# Designing a minibinder against a PadR family regulator

The target is a PadR family transcriptional regulator from the PVC group.

Target sequence: MAVSFTSKTYWGGMLNASLCKFFILKAICDGPAHGYEIIRRVARMTNGFCVPTEGTIYPVLREFQRCGCVVCRKEVVKGRTRKVYTITPKGEEAFKAGAAVWRQGLCCVEQVIGQE

Starting binder sequence: GNNDDEDALILFALKFAFNEMLDFFRILIDFLREVFGGDTDRPDRLYRELRRRFERAEREGDIEEARRVVDEIIREAFSLLIELIQRAKAQ

Structure prediction before any mutation:
Amino acid sequence: MAVSFTSKTYWGGMLNASLCKFFILKAICDGPAHGYEIIRRVARMTNGFCVPTEGTIYPVLREFQRCGCVVCRKEVVKGRTRKVYTITPKGEEAFKAGAAVWRQGLCCVEQVIGQE
Amino acid sequence: GNNDDEDALILFALKFAFNEMLDFFRILIDFLREVFGGDTDRPDRLYRELRRRFERAEREGDIEEARRVVDEIIREAFSLLIELIQRAKAQ
Repeated sequence: MAVSFTSKTYWGGMLNASLCKFFILKAICDGPAHGYEIIRRVARMTNGFCVPTEGTIYPVLREFQRCGCVVCRKEVVKGRTRKVYTITPKGEEAFKAGAAVWRQGLCCVEQVIGQE
Repeated sequence: GNNDDEDALILFALKFAFNEMLDFFRILIDFLREVFGGDTDRPDRLYRELRRRFERAEREGDIEEARRVVDEIIREAFSLLIELIQRAKAQ
């Protein structure tokens, strides 16, 4: 398959892969959520640019839990058990640090491509 | 003490930021090799060196070195991104 380097889909895929973890963390910062709700929040906040799969989000959520960025609580809703993820103070600080580095770097890119 | 707790939180946040940029840099290096056929020897070596420097700074509690490494990987990752954009325009 030949993919054009100028293709919106091609560059979009690379950016999506790079920013996916950050979007997931932001979605949890917006409030407690279970996995499906996190997927929907990311899709909505990115206007469909990023729609993570379950295969993508659960490894990320496990990492966030391991590092202390989120906590997970089981809830029973209408007889079904689901995991709800809630941001921690460490996770809020991680989000702030991540936002700062992305803002700094993207500002430089915008200057290069948008200065004319 | 309280200063120790603050330092630990600062290092935690710096580690998260560093890992975001390290992952981004890895993706860009793979992109250079697989899409443009570019030589990745230098950026691969830099990737490993920055990772080692950050890990050492973390073990030693050296916040200022950790900050310097984060600043450096931001510069290196976004410089590589700009080069990839320029290569794409040349094609």

Every structure here, and the effect of every sequence change, comes from computation rather than measurement.

## Helix 1 of the binder

Q: With the replacement F31M, does the binder become less sticky toward the target?

A: No, it is predicted to be about equally sticky. The binder's F31 rests against target Y10, W11 and M14, and methionine keeps Y10 and W11 while letting go of M14. A flexible nonpolar chain apparently serves about as well here as a ring. The starting sequence remains the working design.

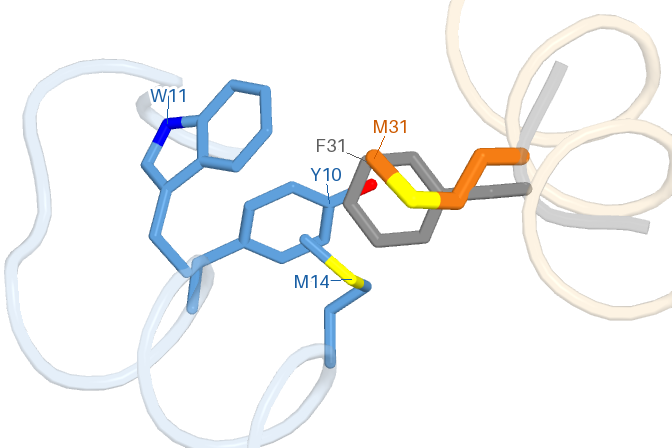
F31M beside target Y10, W11 and M14, with the old side chain gray, the new one orange and target residues blue. The close-ups each come from a single predicted structure, whose polar contacts are dashed; the text counts only contacts that most of the models share.

Q: What is the verdict on I27Y, F31M, Y47R and E60R together?

A: Detrimental, by prediction, so the step is dropped. Binder Y27 trades target S18 for M14 and hydrogen-bonds to the backbone of G13 and M14, while M31 loses target W11. Further along, binder F16 loses target G98, and E20 loses its hydrogen bond to target W102. The bulky tyrosine may shift the helix, but it is not tested alone. Positions 47 and 60, on helix 2, make no lasting contact before or after.

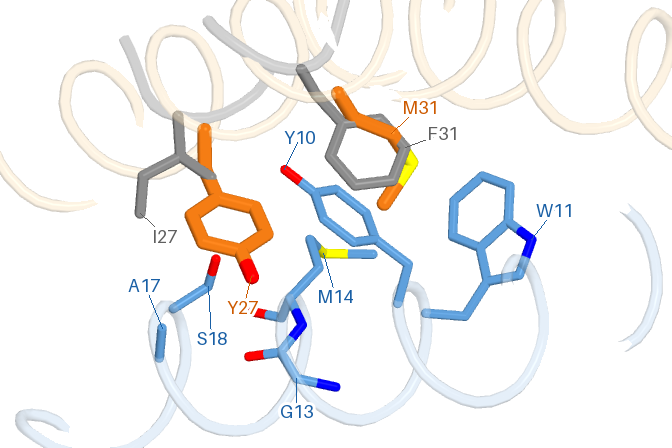
I27Y and F31M with target Y10, W11, G13, M14, A17 and S18.

Q: The F12A variant and the working design bind about equally. True or false?

A: False; the variant is predicted to bind far worse and is set aside. Binder F12 lies against target C67, C69 and K90, and with alanine there the binder can no longer be placed reliably. A methyl group probably cannot cover the cysteines and the lysine's hydrocarbon stem as the ring does.

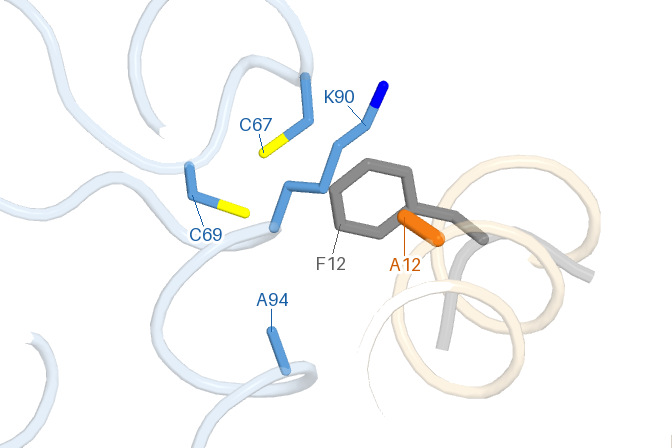
F12A with target C67, C69, K90 and A94.

## Helix 3 and its neighbours

Q: What is the likely effect of F78D?

A: A large predicted loss in binding, so phenylalanine stays. Binder F78 sits among target W102, G105, L106 and V109, where the glycine leaves room for a ring. The aspartate variant has no dependable binding position, plausibly because a short, charged group pays to shed its water and finds no partner in this nonpolar patch.

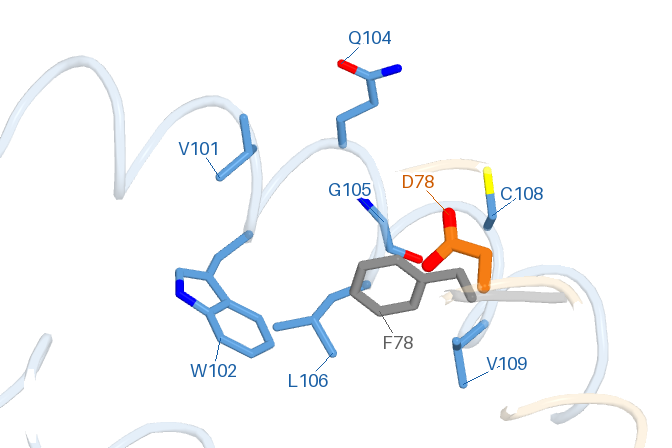
F78D laid onto the earlier design's pose, near target W102, G105, L106 and V109.

Q: Do I27M, F31M, F78R and I82V make the binder less sticky?

A: Yes, less sticky in the prediction, and none is kept. Binder R78 leaves target W102, L106 and V109, lying instead along G105 and C108 and hydrogen-bonding to the backbone of Q104. Binder M27 moves from target A17 and S18 to M14, M31 keeps its partners, and V82 adds target C108. Nearby, binder L81 gains target V109 and K89 bonds to the backbone of target V112, but I85 loses target W11. Arginine's long stem may partly stand in for the ring, though the accompanying replacements blur its role.

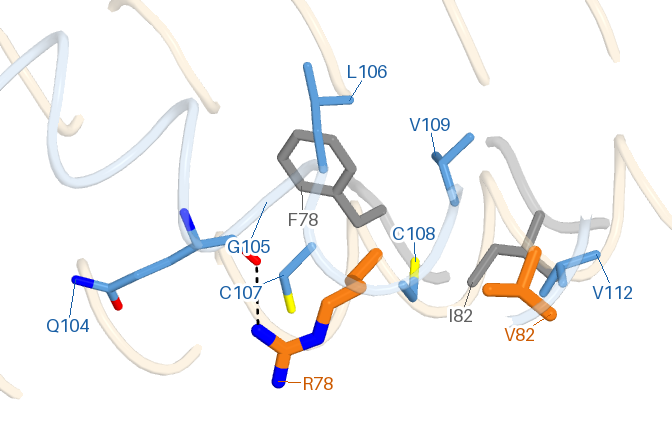
F78R and I82V with target Q104, G105, L106, C108, V109 and V112.

Q: What is the verdict on V70I?

A: Beneficial, as computed, and V70I enters the working design. Valine and isoleucine both only graze target V101, so the contacts do not explain the gain. Isoleucine is a little larger and more comfortable in a helix, which might steady the binder's own fold.

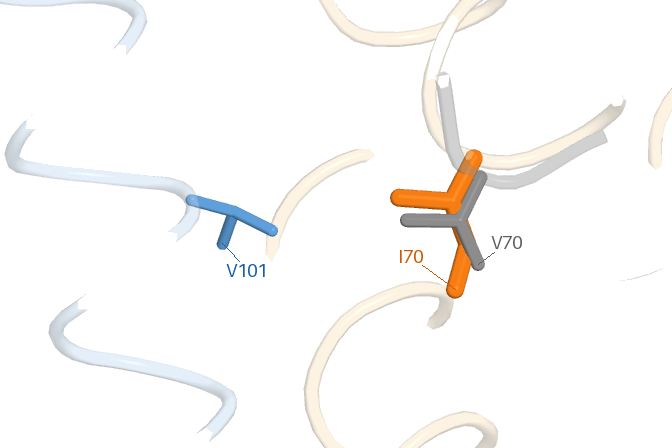
V70I beside target V101.

Q: True or false: with F78A, the binder holds the target about as well as the new working design?

A: False; predicted binding is far worse, and F78 is retained. Alanine gives up target W102, G105, L106 and V109 and merely brushes C108. Binder L81 picks up target V109, while I85 loses target W11. Since alanine brings no charge, the loss of the large nonpolar ring is a likely common thread in the aspartate, arginine and alanine results.

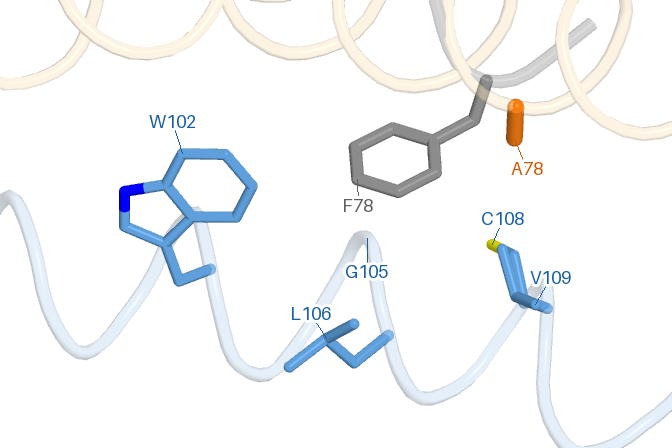
F78A with target W102, G105, L106, C108 and V109.

Q: What should we expect from I27A, L50F, I74A and Q86E?

A: A predicted loss in binding, which leaves the working design unchanged. Binder I27 had covered target A17 and S18, and I74 had covered target V101 and Q104; the alanines hardly reach the surface. Binder A17 also loses target V101, and K89 loses a salt bridge to target E116, although E20 settles against target W102. Positions 50 and 86 stay out of regular contact. Thinner packing is a reasonable explanation, but no single replacement can be blamed.

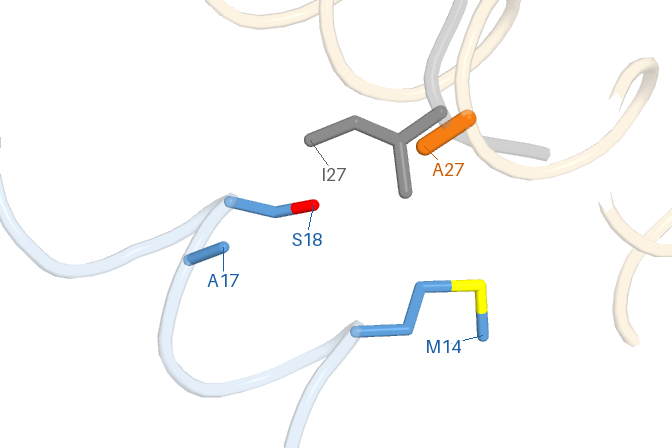
I27A with target M14, A17 and S18.

## Along the binding face of helix 1

Q: Does the binder lose stickiness with A13V, F16M, I27F and V35L?

A: Yes, it is predicted to be far less sticky, and the set is discarded. In the working design, A13 meets target E93, F16 meets target L25, A94 and G98, I27 meets target A17 and S18, and V35 meets target F5 and Y10. The variant yields no trustworthy arrangement to compare. Enlarging three side chains while removing a ring may spoil the fit of the helix.

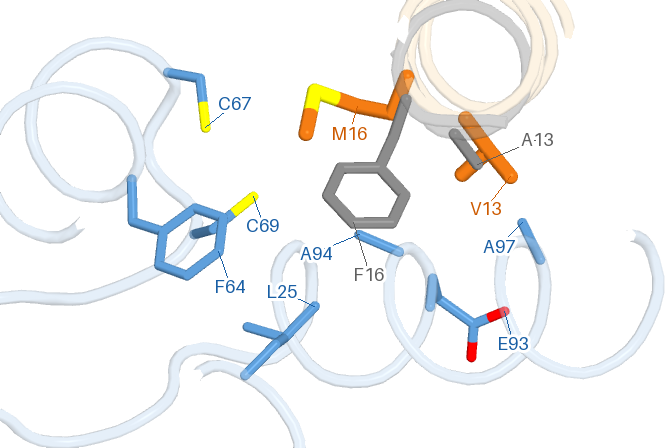
F16M and A13V with target L25, F64, E93, A94 and A97.

Q: How do we judge F12Y, A17G, F24T and V35T?

A: Strongly detrimental in the prediction, so none carries forward. Binder F12 had rested on target C67, C69 and K90, A17 on target A97 and V101, F24 on target S18 and W102, and V35 on target F5 and Y10. Where the variant sits is uncertain. The new hydroxyls make a greasy face more polar, threonine removes a ring, and glycine tends to loosen helices; any of these could contribute.

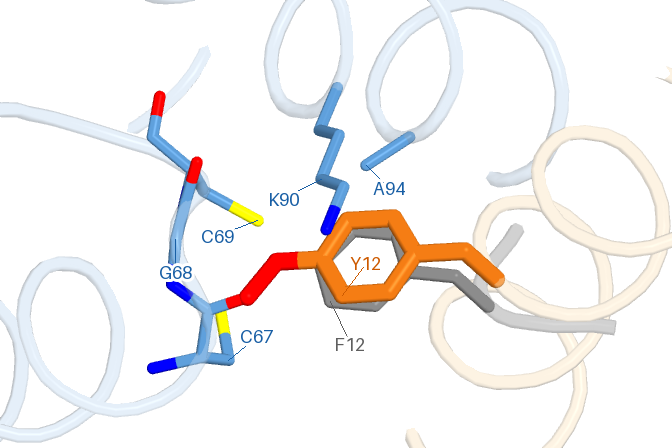
F12Y with target C67, G68, C69, K90 and A94.

Q: A variant with D23E, V35M, F36M and I74T binds about as well as the working design. True or false?

A: False; it is modelled to bind worse and is not adopted. Binder D23 forms a salt bridge with target K21, which the longer glutamate fails to keep despite its equal charge. Binder M35 shifts from target F5 and Y10 to V3, and M36 from target Y10 to F5. On helix 3, T74 loses target Q104 and only skims V101. This step cannot separate their effects.

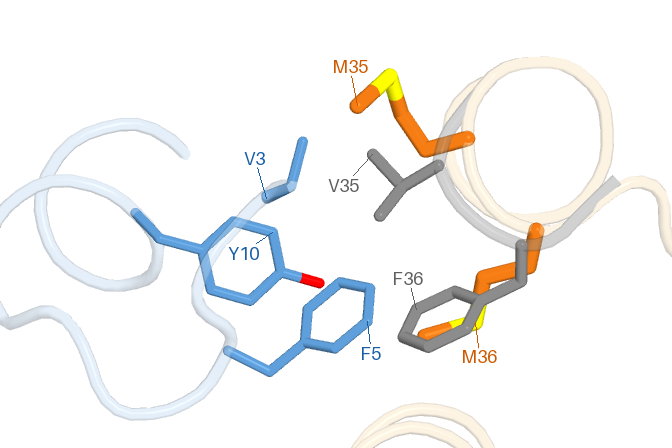
V35M and F36M with target V3, F5 and Y10.

## The binder's C-terminal tail

Q: What is Q91G likely to do?

A: Likely nothing much to predicted binding, so the working design keeps Q91. This glutamine has only a glancing contact with target F5, and glycine has no persistent one. Chain ends are often mobile, so there is probably little to lose.

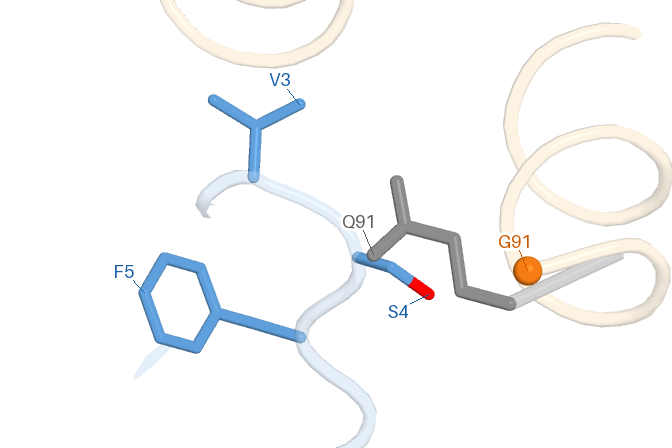
Q91G with target V3, S4 and F5.

## Around target V101 and W11

Q: Is the binder less sticky with I70R?

A: No, its computed stickiness is about the same, and I70 stays. Arginine, like isoleucine, scarcely reaches target V101. Elsewhere, binder F16 swaps target G98 for C69, and A13 loses target E93. Tolerance of a charge suggests that position 70 lies at the rim, where arginine's tip can reach water.

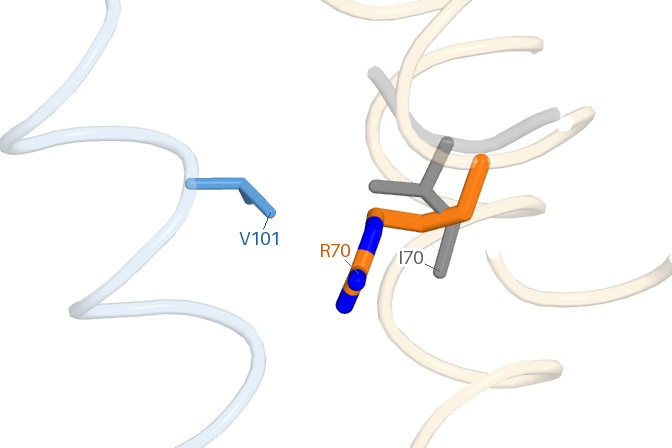
I70R beside target V101.

Q: And the verdict on the binder replacement A17L?

A: Severely detrimental, by prediction, so alanine remains. Binder A17 fits against target A97 and V101, and with leucine no convincing complex emerges. The helices probably approach so closely here that a larger side chain forces them apart. More nonpolar bulk is useful only where there is room for it.

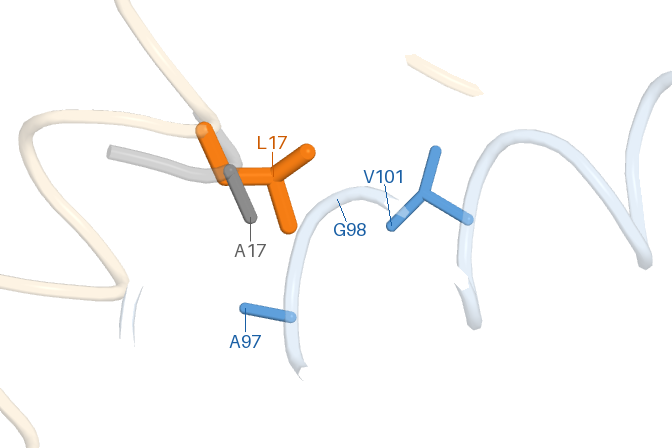
A17L with target A97, G98 and V101.

Q: F31M, I74T, E76A and L81F together leave binding about equal. True or false?

A: False; the variant is predicted to bind better, and all four replacements join V70I in the working design. Binder L81 only brushed target W11, M14 and V109, whereas F81 packs against them all, and I82 gains target V109 too. Binder M31 exchanges target M14 for W11, T74 loses most of its contact, and position 76 stays off the interface. The salt bridge from D23 to target K21 disappears.

The ring at 81 is a tempting explanation, since it seems to fill a nonpolar space that leucine leaves open. F31M was neutral alone, and I74T appeared earlier in a losing set. Still, neither L81F nor E76A is tested alone, so the credit belongs to the group.

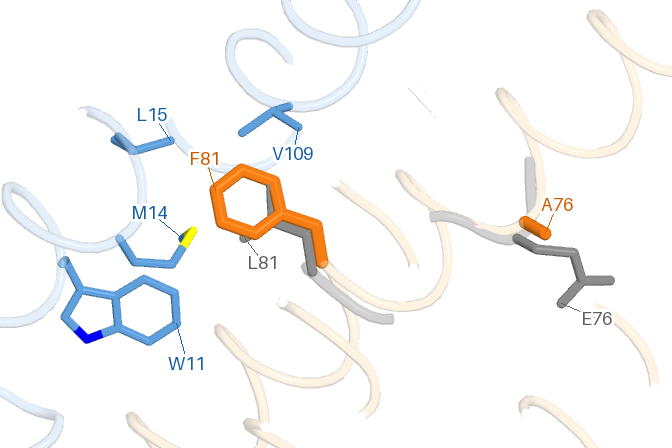
L81F and E76A, with target W11, M14, L15 and V109.

Q: What is the likely effect of M21Q?

A: A predicted loss in binding, so methionine is kept. Binder M21 lies against target V101 and W102, while glutamine holds only V101. Binder I82 also loses target V109, though F16 gains target F64. Methionine and glutamine are similar in length, which suggests that a polar amide suits the tryptophan's surroundings less well than a thioether does.

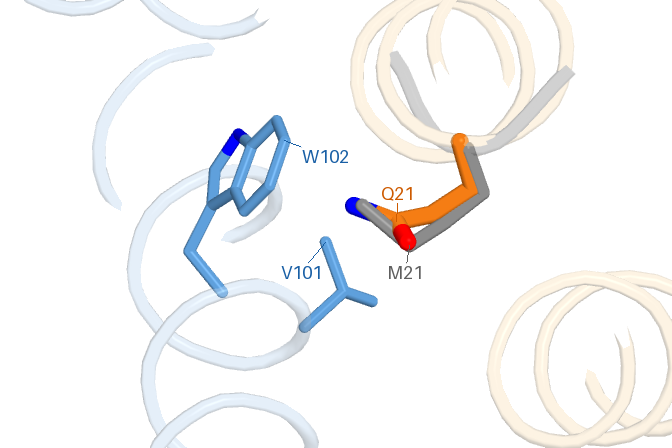
M21Q with target V101 and W102.

## The interface as a whole

The best design overall carries F31M, V70I, I74T, E76A and L81F. It is predicted to bind far better than the starting design, and its interface is modelled with confidence.

Final binder sequence: GNNDDEDALILFALKFAFNEMLDFFRILIDMLREVFGGDTDRPDRLYRELRRRFERAEREGDIEEARRVIDEITRAAFSLFIELIQRAKAQ

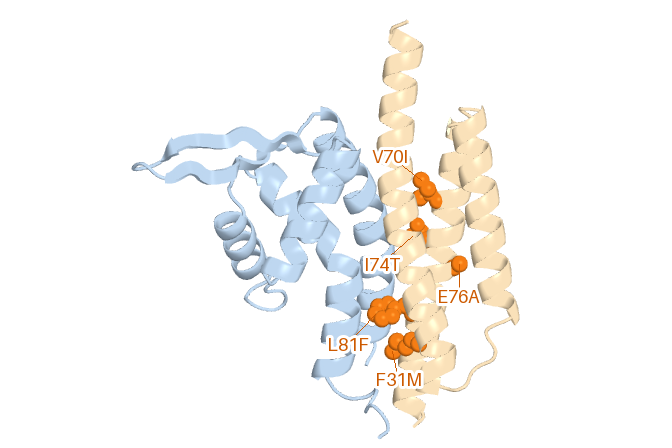
The whole final complex, with the target pale blue, the binder pale orange and the side chains that differ from the start as orange spheres.

For this target, the predictions favor a mostly nonpolar face built from binder helices 1 and 3. Single replacements give the clearest lessons: keep a large ring at F12, against target C67, C69 and K90, and another at F78, against target W102, G105, L106 and V109. They also favor a small alanine at binder position 17, opposite target A97 and V101, and a nonpolar chain at 21 that reaches target W102.

Grouped replacements give weaker support for phenylalanine at binder positions 16, 24 and 81 and isoleucine at 27. There is more freedom at 31, which accepts phenylalanine or methionine, and at the tail. At 70, isoleucine is favored over valine, and arginine does about as well as isoleucine. The salt bridge to target K21 appears dispensable.

The predictions argue against shrinking the rings at 12 and 78, placing a charge at 78, crowding position 17, or making position 21 polar.